# Design review: a nanobody against the chaperone TorD

The target was the molecular chaperone TorD from Tropicimonas, possibly a single domain of it. The site was a mostly helical surface near its N-terminus, mixing hydrophobic side chains with acidic and other polar ones.

Target sequence: MTVSTEDRQQIDRWLAGLFLGEVDREAIDLYRGADGAALLDQLAALPSLAPLVAALRETVCTDQDPDSLRLDLAAAYGKLFLTGGPRAVPLFASAYLSERGLLMQEPARQSAVVLSQLDMSPPPGFREPLDHIGIELNILAELAGGRGDAGLTEASYLRDHLLTWVPTLAALCARLAPIPLYRELGPATLAWLRAVETQLAVAA

Starting nanobody (VHH), 116 residues: EVQLQASGGGLVQAGGSLRLSCAASRSISGFILMGWYRQAPGKQRELVASILLSGRTYYPDSVKGRFAISRDNAENTVYLQMNSLKPEDTAVYYCNTWVDGRTRFWGQGTQVTVSS

Modelled complex:
């Protein structure tokens, strides 16, 4: 499937947003509204994202009181991504790429260098390591738009900084996540990255 | 981060037309969703038009056929063309954008008043 530059940037940023924080009340209201439904219909047309869109609708587009739902989603997000331990899924590359379980400094330092090169900043108030998947997906979006150079391209970044660890993250989400949204988030992100990898390798 | 500047409001007779503009402080080509909302006195803010990155648009029945949203990525601007205006279209009109499905930015409002 061939996806335009603008759509790749949009999808990268959408996935980044789902990792970077909880689904809050404004996001619940968006997805329950008519324009959110149209956005989700557009995203579901991509086979790699269709399971995630279905899971998001199952999780968010319900009759549950939206303030109660927000609290449930915040608890699920926190337990899965923030609390550490054997049933958590770390959201940063160094947790997966360490020589003895954790090499936090090198991937985060690499992200800081790339962000500086691209004149980017993390979201306001961001306190996670800079090799967080949400940060890396935002970097990928900028590279899709042509912001890199010969040594830093969408294809090389995808291969060297995402596909090295996202397959493991995806498997953990599928196994450990307690709600449909977060169960599908990792696998759909991997499927999306694989689809982009295939598209960028056209000349085989 | 993103600043949105809405303009083009004013007083118009019923049946008339206005075109609202929403200029963004940076490129809109990567924004996931842009839209126009309105709020009449004593009422809740309501969506009147949305445009996706793909160019697909949405309108509620109350304005369908009369309002048209468009965007000009080169000018970082979203437009709302309002035709066949009615007194019930009187409201403060706001533009907004969704960058990533979580982060929403709002412009300041512009008053539209439709006299009978």
């Amino acid at each position: 499937m061939t996806v335009s530059t603008e759509d790749r940037q949009q999808i990268d940023r959408w996935l980044a947003g789902l990792f970077l924080g909880e689904v809050d009340r404004e996001a619940i209201d968006l997805y329950r509204g008519a324009d959110g439904a149209a956005l989700l219909d557009q995203l579901a047309a991509l086979p790699s994202l269709a399971p995630l869109v279905a899971a998001l609708r199952e999780t968010v587009c319900t009759d549950q009181d939206p303030d109660s739902l927000r609290l449930d989603l915040a608890a699920a997000y926190g337990k899965l991504f923030l609390t550490g331990g054997p049933r958590a899924v770390p959201l940063f590359a160094s947790a997966y790429l360490s020589e003895r379980g954790l090499l936090m400094q090198e991937p985060a330092r690499q992200s800081a260098v790339v962000l500086s090169q691209l004149d980017m900043s993390p979201p306001p108030g961001f306190r996670e390591p800079l090799d967080h998947i949400g940060i890396e997906l935002n970097i990928l979006a900028e590279l899709a738009g042509g912001r890199g150079d010969a040594g830093l391209t969408e294809a090389s970044y995808l291969r060297d900084h995402l596909l090295t660890w996202v397959p493991t993250l995806a498997a953990l989400c599928a196994r450990l996540a307690p709600i449909p949204l977060y169960r599908e988030l990792g696998p759909a992100t991997l499927a999306w990255l694989r689809a982009v990898e295939t598209q960028l390798a056209v000349a085989a | 981060e993103v600043q949105l500047q809405a303009s083009g409001g004013g007083l118009v007779q019923a049946g008339g037309s206005l075109r609202l503009s929403c200029a963004a402080s940076r490129s809109i080509s990567g924004f996931i969703l842009m839209g126009w909302y309105r709020q009449a006195p004593g009422k809740q803010r309501e969506l009147v038009a949305s445009i996706l990155l793909s160019g697909r648009t949405y309108y509620p029945d109350s304005v369908k056929g009369r309002f048209a949203i468009s965007r000009d990525n080169a000018e970082n601007t979203v437009y709302l063309q309002m035709n066949s205006l009615k007194p019930e279209d009187t409201a403060v009109y706001y533009c907004n954008t969704w960058v990533d499905g979580r982060t929403r930015f709002w412009g300041q409002g512009t008053q539209v008043t439709v006299s009978s």

All structures and binding outcomes here were computed, and none was measured. Residues are numbered sequentially along each chain, without an antibody numbering scheme. Each mutant was built on and compared with the template, meaning the best design up to that point.

In the starting model, CDR1 lay against target Gln10, Trp14, Asp35 and Leu39, CDR2 against target Glu6, Gln10, Ala34 and Ala38, and CDR3 against target Gly17, Gly21, Glu22 and Leu30.

## 1. p.Ser29Leu and p.Arg102Lys

Relative to the template, p.Ser29Leu in CDR1 with p.Arg102Lys in CDR3 was predicted to weaken the association. Ser29 had only grazed target Glu6, while Arg102 had rested on target Gly17 and Gly21 and hydrogen-bonded to the Glu22 backbone. The mutant could not be docked reliably, so neither replacement could be singled out. The starting design remained the template.

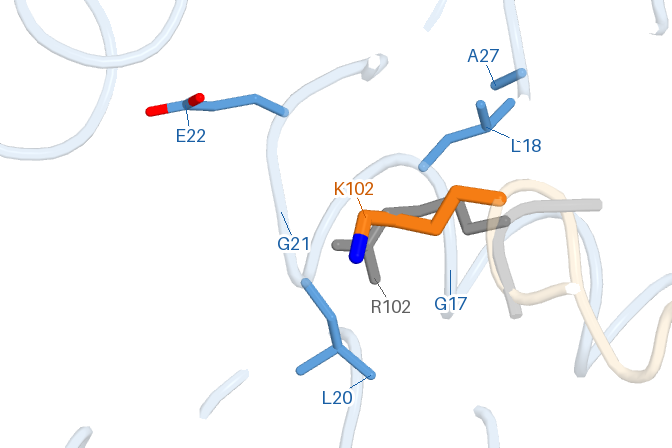
The p.Arg102Lys replacement near target Gly17, Gly21 and Glu22, with the old side chain gray, the new one orange and target residues blue. Each close-up shows one of several predicted models, with close polar atoms joined by dashes; the description keeps to bonds found in a majority of the models.

## 2. p.Leu52Ile and p.Arg56Lys

The CDR2 mutant carrying p.Leu52Ile and p.Arg56Lys was expected to bind far more avidly than the template. Leu52 had packed against target Ala38, and Ile52 also reached Leu39 and Gln42. Lys56 settled against target Gln42, which arginine had only brushed. In CDR1, Ser29 gained hydrogen bonds to target Gln9 and Arg13, and the Gly30 backbone to target Glu6. The pair may have seated the whole nanobody better, and this mutant became the template.

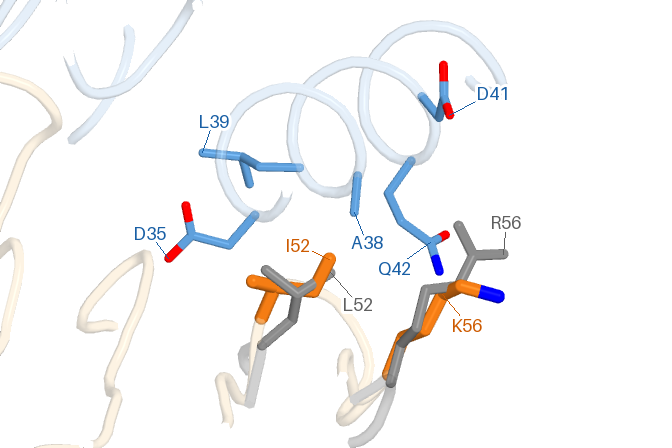
The p.Leu52Ile and p.Arg56Lys replacements beside target Ala38, Leu39 and Gln42.

## 3. p.Ile52Asn

In our computational screen, p.Ile52Asn was predicted to weaken binding sharply. Asparagine hydrogen-bonded to target Gln42 but gave up isoleucine's packing against Ala38, Leu39 and Gln42. The nanobody shifted, and the new CDR1 hydrogen bonds disappeared. A polar amide was apparently a poor substitute for an aliphatic group on this patch, and Ile52 stayed.

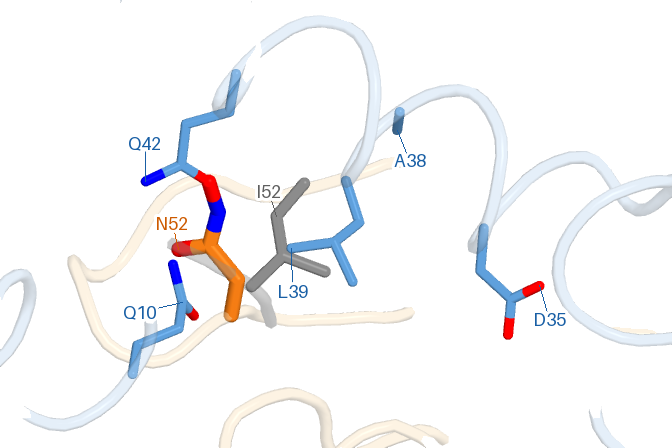
The p.Ile52Asn replacement among target Ala38, Leu39 and Gln42.

## 4. p.Leu53Lys and p.Asp100Gly

Relative to the template, p.Leu53Lys in CDR2 with p.Asp100Gly in CDR3 greatly weakened the modelled association. Leu53 had nestled among target Asp7, Gln10, Ile11, Gln42 and Leu43, and Asp100 had lain against target Arg13. No dependable pose emerged. Burying a charge near target Ile11 and Leu43 could have been costly, as could removing an acid beside an arginine. Neither replacement was kept.

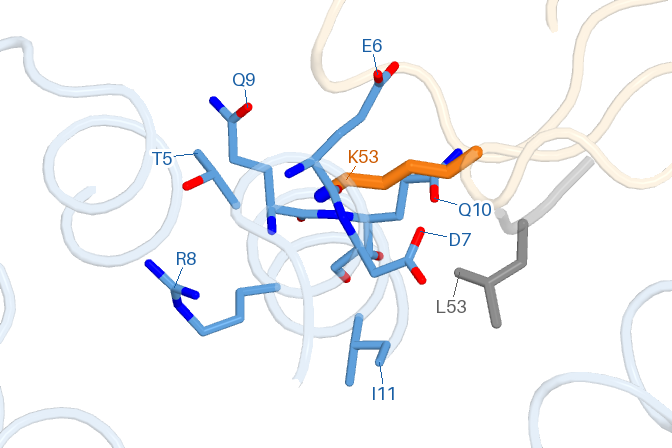
The p.Leu53Lys replacement near target Asp7, Gln10 and Ile11, with the mutant laid onto the template's pose.

## 5. p.Ser54Gly

The p.Ser54Gly mutant should, by prediction, bind more avidly than the template. Ser54 in CDR2 had hydrogen-bonded to target Asp7 through both backbone and side chain, and glycine retained only the backbone bond. Arg102 also lost its bond to the target Glu22 backbone. These contacts did not explain the gain, though glycine's conformational freedom may have eased the CDR2 turn. This mutant became the template.

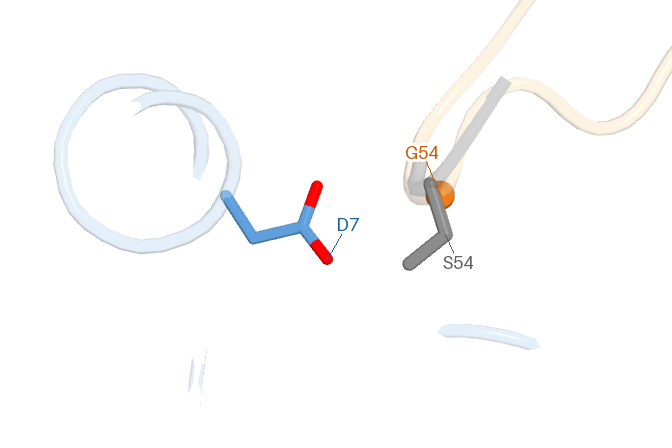
The p.Ser54Gly replacement next to target Asp7.

## 6. p.Leu33Asn and p.Gly101Asp

In our screen, p.Leu33Asn in CDR1 with p.Gly101Asp in CDR3 was predicted to weaken binding severely. Leu33 had packed against target Asp35, and Gly101 had skimmed target Trp14, Ala27, Leu30 and Tyr31. The mutant had no trustworthy pose. Lost packing, or a carboxylate pushed toward a largely hydrophobic surface, might have been responsible. The template was unchanged.

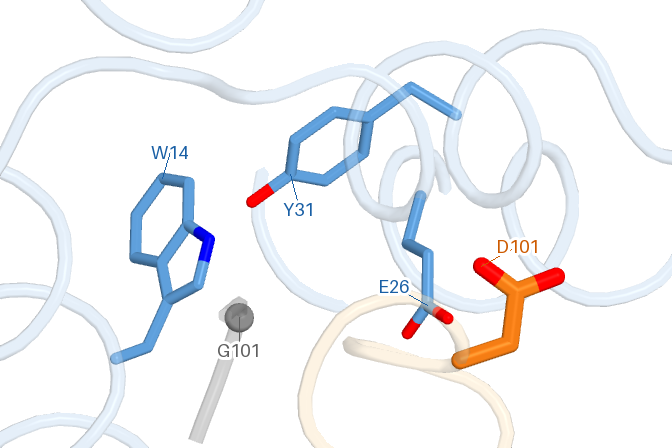
The p.Gly101Asp replacement near target Trp14, Glu26 and Tyr31, with the mutant superimposed on the template's pose.

## 7. p.Ile28Asp and p.Tyr58Trp

Relative to the template, p.Ile28Asp in CDR1 with p.Tyr58Trp in CDR2 was predicted to weaken the association considerably. Ile28 had lightly touched target Glu6, whereas Asp28 sat close to the like charge of target Glu142. Trp58 kept tyrosine's contact with target Ala34 but not with Asp35. Asp100 moved from target Arg13 to Gly17, and Gly30 lost its bond to target Glu6. Repulsion and poorer packing were both plausible causes, and the pair was dropped.

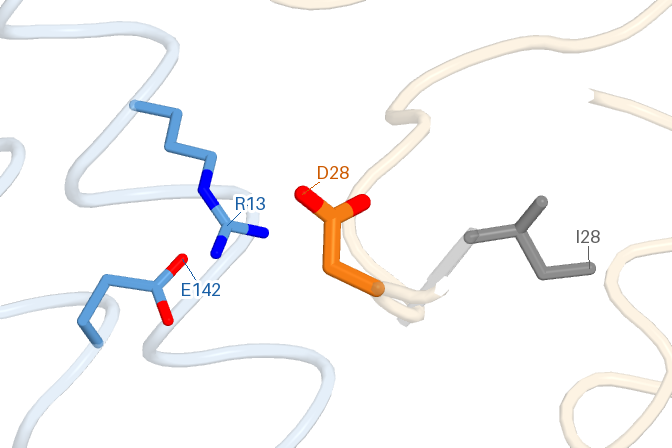
The p.Ile28Asp replacement near target Arg13 and Glu142.

## 8. p.Trp98Met and p.Arg102Tyr

The CDR3 mutant with p.Trp98Met and p.Arg102Tyr was expected to bind far less avidly than the template. Trp98 had covered target Glu26, Ala27 and Leu30, but methionine reached only Leu30. Tyr102 held target Gly17 and released Gly21. Binder Ser50 and Tyr58 stopped packing against target Asp35. New polar contacts, including a salt bridge from binder Arg104 to that aspartate, seemingly could not offset the lost packing. Both replacements were discarded.

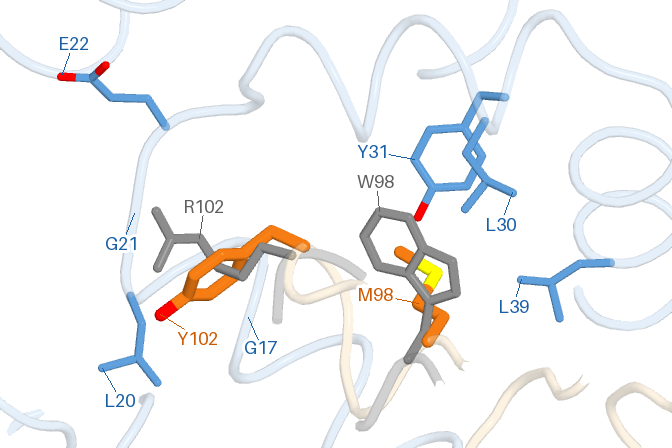
The p.Arg102Tyr and p.Trp98Met replacements with target Gly17, Gly21 and Leu30.

## 9. p.Leu33Val

In our computational screen, p.Leu33Val was predicted to weaken binding markedly. Leucine had pressed against target Asp35, while the shorter valine hardly reached Asp35 or Leu39. Binder Ser50 lost its hold on target Asp35, and Gly30 its bond to target Glu6, although Tyr37 and Gly101 gained hydrogen bonds. Hydrophobicity alone appeared insufficient without leucine's reach, so Leu33 stayed.

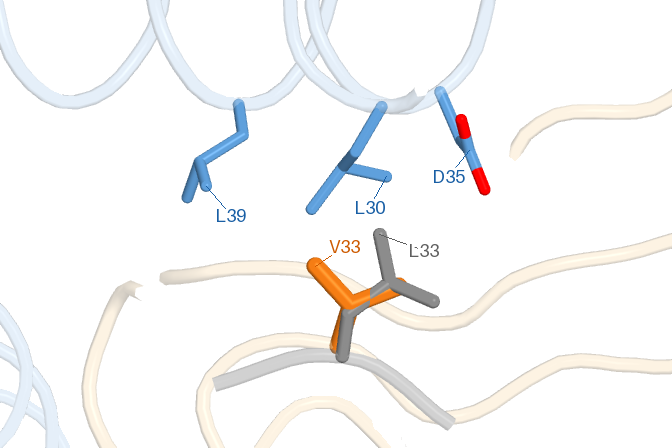
The p.Leu33Val replacement facing target Leu30, Asp35 and Leu39.

## 10. p.Gly30Gln and p.Leu33Phe

Relative to the template, p.Gly30Gln with p.Leu33Phe, both in CDR1, weakened the predicted association. Gln30 lay against target Arg13 in place of glycine's backbone bonds to Glu6 and Arg13. Phe33 still packed against target Asp35, but binder Ser50 again came away from it. Ser29 traded its bond with target Gln9 for contacts with Glu6 and Gln10. The added bulk may have disturbed the surrounding hydrogen bonds, and the template stood.

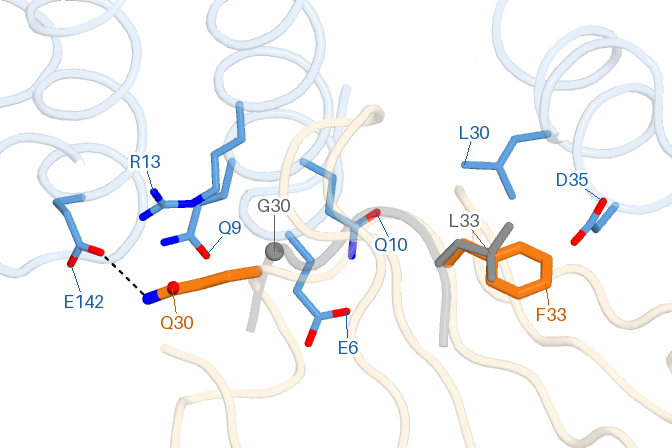
The p.Gly30Gln and p.Leu33Phe replacements near target Glu6, Arg13 and Asp35.

## 11. p.Arg102Leu

The p.Arg102Leu mutant should, according to the model, bind less avidly than the template. Leucine kept arginine's packing against target Gly17 and Gly21 and added Leu18 and Val23. Binder Asp100 also reached target Gly17, and the Gly101 backbone bonded to target Tyr31. The broader contacts did not account for the decline, and Arg102 was retained.

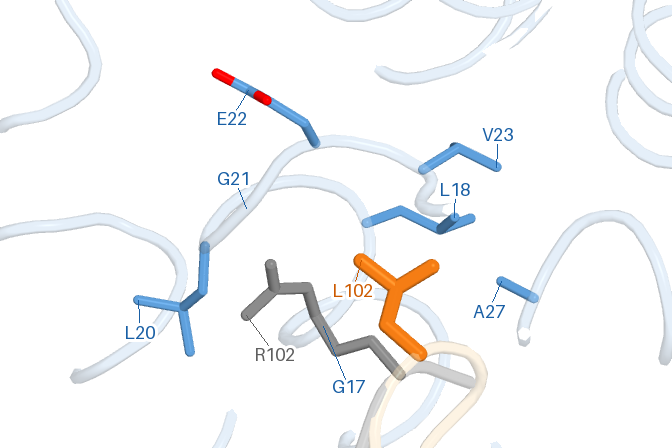
The p.Arg102Leu replacement among target Gly17, Leu18, Gly21 and Val23.

## 12. p.Gly101Trp

In our screen, p.Gly101Trp was predicted to weaken binding greatly. Glycine had lain just off target Trp14, Ala27, Leu30 and Tyr31, yet tryptophan found no consistent contact. Binder Arg102 gained contacts with target Leu20 and Glu22, while Ser50 lost its hydrogen bond to target Asp35 and Tyr58 its packing there. The indole probably did not fit where glycine had sat, and Gly101 stayed.

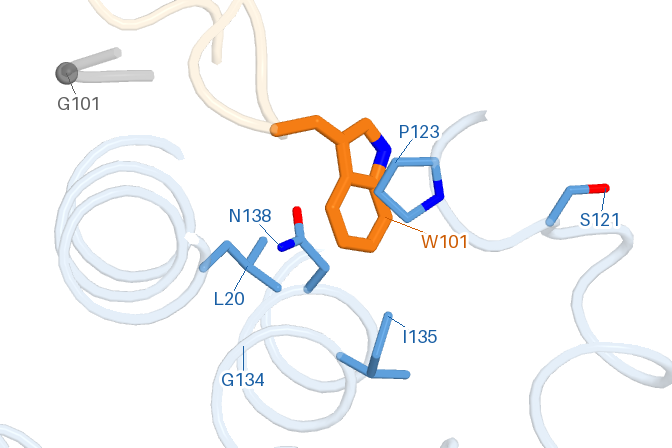
The p.Gly101Trp replacement with target Leu20, Pro123, Ile135 and Asn138, the old binder laid onto the new pose.

## 13. p.Ser50Arg and p.Arg102Thr

Relative to the template, p.Ser50Arg in CDR2 with p.Arg102Thr was predicted to weaken the association substantially. Arg50 replaced serine's hydrogen bond to target Asp35 with a salt bridge, while Thr102 left target Gly17 and Gly21 for Ala27. Despite some gains elsewhere, binder Leu47 lost target Asp35, and CDR1 lost bonds to target Gln9 and Glu6. Crowding at position 50 or a displaced CDR3 could have outweighed the charge pairing. Neither replacement was carried forward.

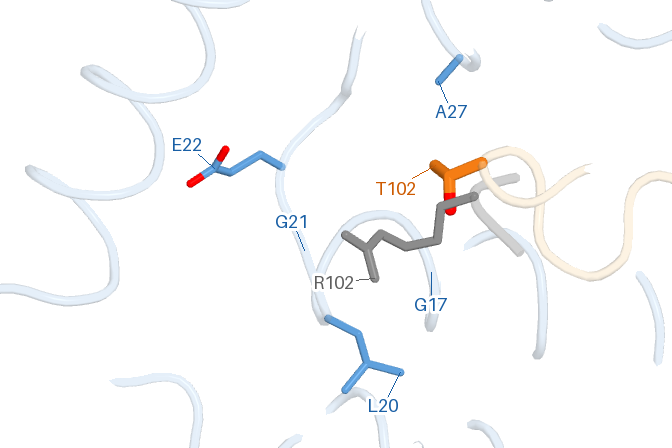
The p.Arg102Thr replacement near target Gly17, Gly21 and Ala27.

## 14. p.Tyr58Arg

The p.Tyr58Arg mutant was expected to bind much less avidly than the template. Arginine preserved tyrosine's contacts with target Ala34 and Asp35, added Ala38 and formed a salt bridge with Asp35. However, binder Leu47 and Ser50 no longer packed against that aspartate, and Ile52 lost target Leu39. The salt bridge seemed to come at its neighbours' expense, and the replacement was set aside.

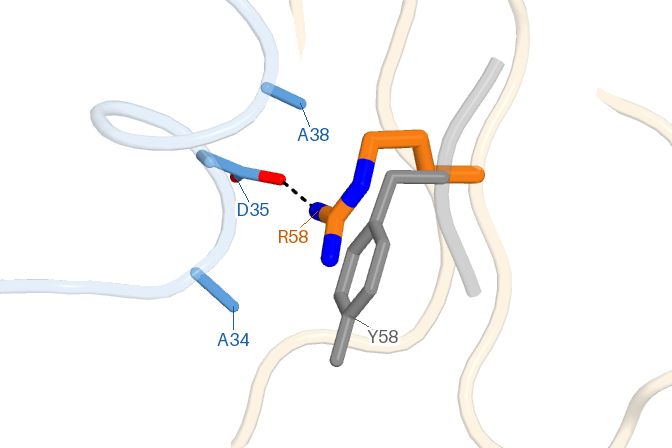
The p.Tyr58Arg replacement beside target Ala34, Asp35 and Ala38.

## 15. p.Tyr58Ile and p.Arg102Ile

In our computational screen, p.Tyr58Ile with p.Arg102Ile was predicted to strengthen binding. Ile58 stayed on target Asp35 and exchanged Ala34 for Ala38. Ile102 kept target Gly17 and Gly21 and added Val23. Binder Asp100 and Gly101 gained the same contacts as in the Leu102 mutant, so those alone could not explain the improvement. Compact, branched side chains may have suited both surfaces, though neither replacement was tested separately. This mutant became the template.

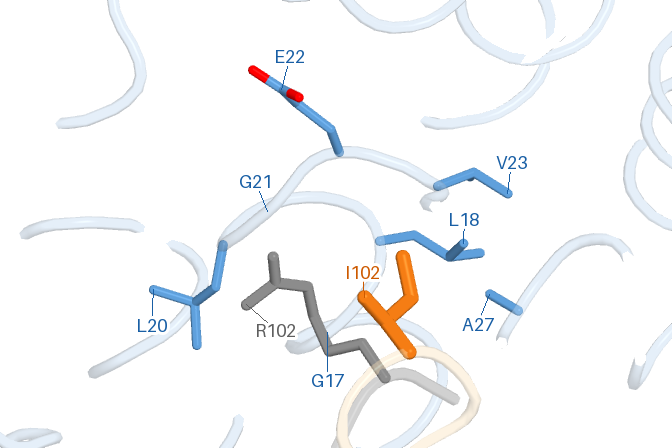
The p.Arg102Ile replacement against target Gly17, Gly21 and Val23.

## 16. p.Ile52His

Relative to the template, p.Ile52His greatly weakened the computed association. Histidine left target Ala38 and Leu39 for Asp35. Binder Ser50 and Ile58 lost their packing against that aspartate, although Tyr37 bonded to it, and Leu53 lost target Leu43. As with asparagine, a polar side chain seemed unable to fill isoleucine's place, and Ile52 was kept.

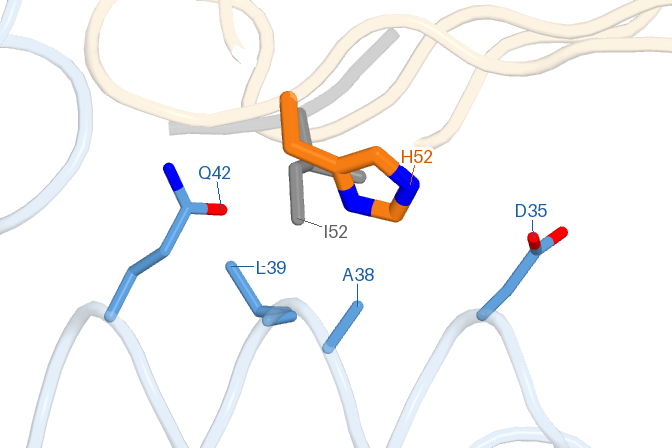
The p.Ile52His replacement with target Asp35, Ala38 and Leu39.

## 17. p.Lys56Gln and p.Ile102Leu

The mutant with p.Lys56Gln and p.Ile102Leu was expected to bind less avidly than the template. Gln56 hydrogen-bonded to target Gln42 instead of packing against it, and the Leu53 backbone lost its own bond there. Leu102 touched target Leu18 in place of Gly21, while binder Gly30 gained a bond to target Arg13. The result echoed the earlier Leu102 mutant, but either replacement could have contributed, and neither was kept.

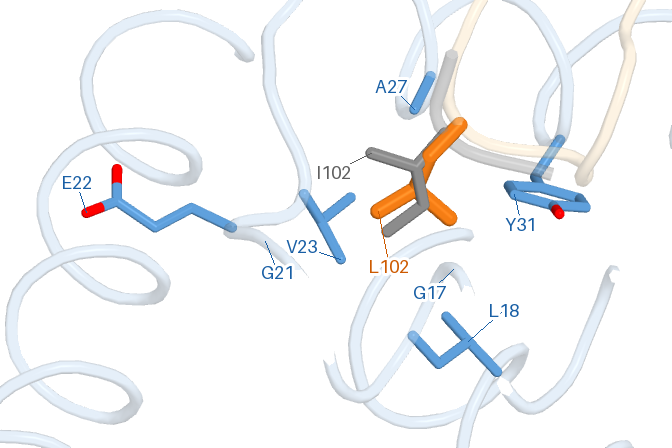
The p.Ile102Leu replacement near target Gly17, Leu18, Gly21 and Val23.

## The final design and what the target wanted

The best design was mutant 15, carrying p.Leu52Ile, p.Ser54Gly, p.Arg56Lys, p.Tyr58Ile and p.Arg102Ile. It was predicted to bind far better than the starting nanobody, with a confidently modelled interface.

Final sequence: EVQLQASGGGLVQAGGSLRLSCAASRSISGFILMGWYRQAPGKQRELVASIILGGKTIYPDSVKGRFAISRDNAENTVYLQMNSLKPEDTAVYYCNTWVDGITRFWGQGTQVTVSS

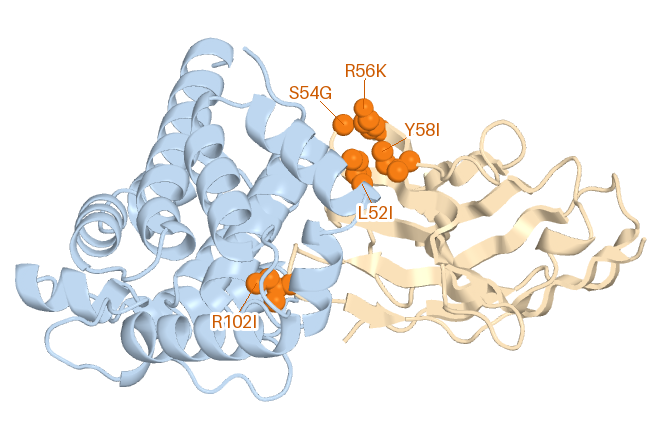
The whole final complex, with the target pale blue, the binder pale orange and side chains that differ from the start as orange spheres.

The predictions favored an aliphatic core: binder Ile32 against target Gln10, Trp14 and Leu39, Ile52 against target Ala38 and Leu39, and Leu53 against target Ile11 and Leu43, with Lys56 alongside target Gln42. Target Asp35 was best enclosed by binder Leu33, Leu47, Ile58 and a small hydrogen-bonding Ser50. In CDR3, the preferred arrangement had a broad Trp98 over target Glu26 to Leu30, Asp100 beside target Arg13, and Ile102 over target Gly17, Gly21 and Val23.

Glycine was favored at binder positions 54 and 101, and less certainly at 30. Polar contacts secured the edge, joining binder Ser29 to target Gln9, the Gly54 backbone to target Asp7, and framework Arg71 and Asn73 to target Glu6.

The predictions argued against polar residues at binder position 52, a shorter side chain at 33, bulk at 101, leucine at 102 and, tentatively, an acid near target Glu142. Every mutant that added a salt bridge to target Asp35 lost nearby packing and was predicted to bind far worse, so the models favored a close fit around that residue over pairing its charge.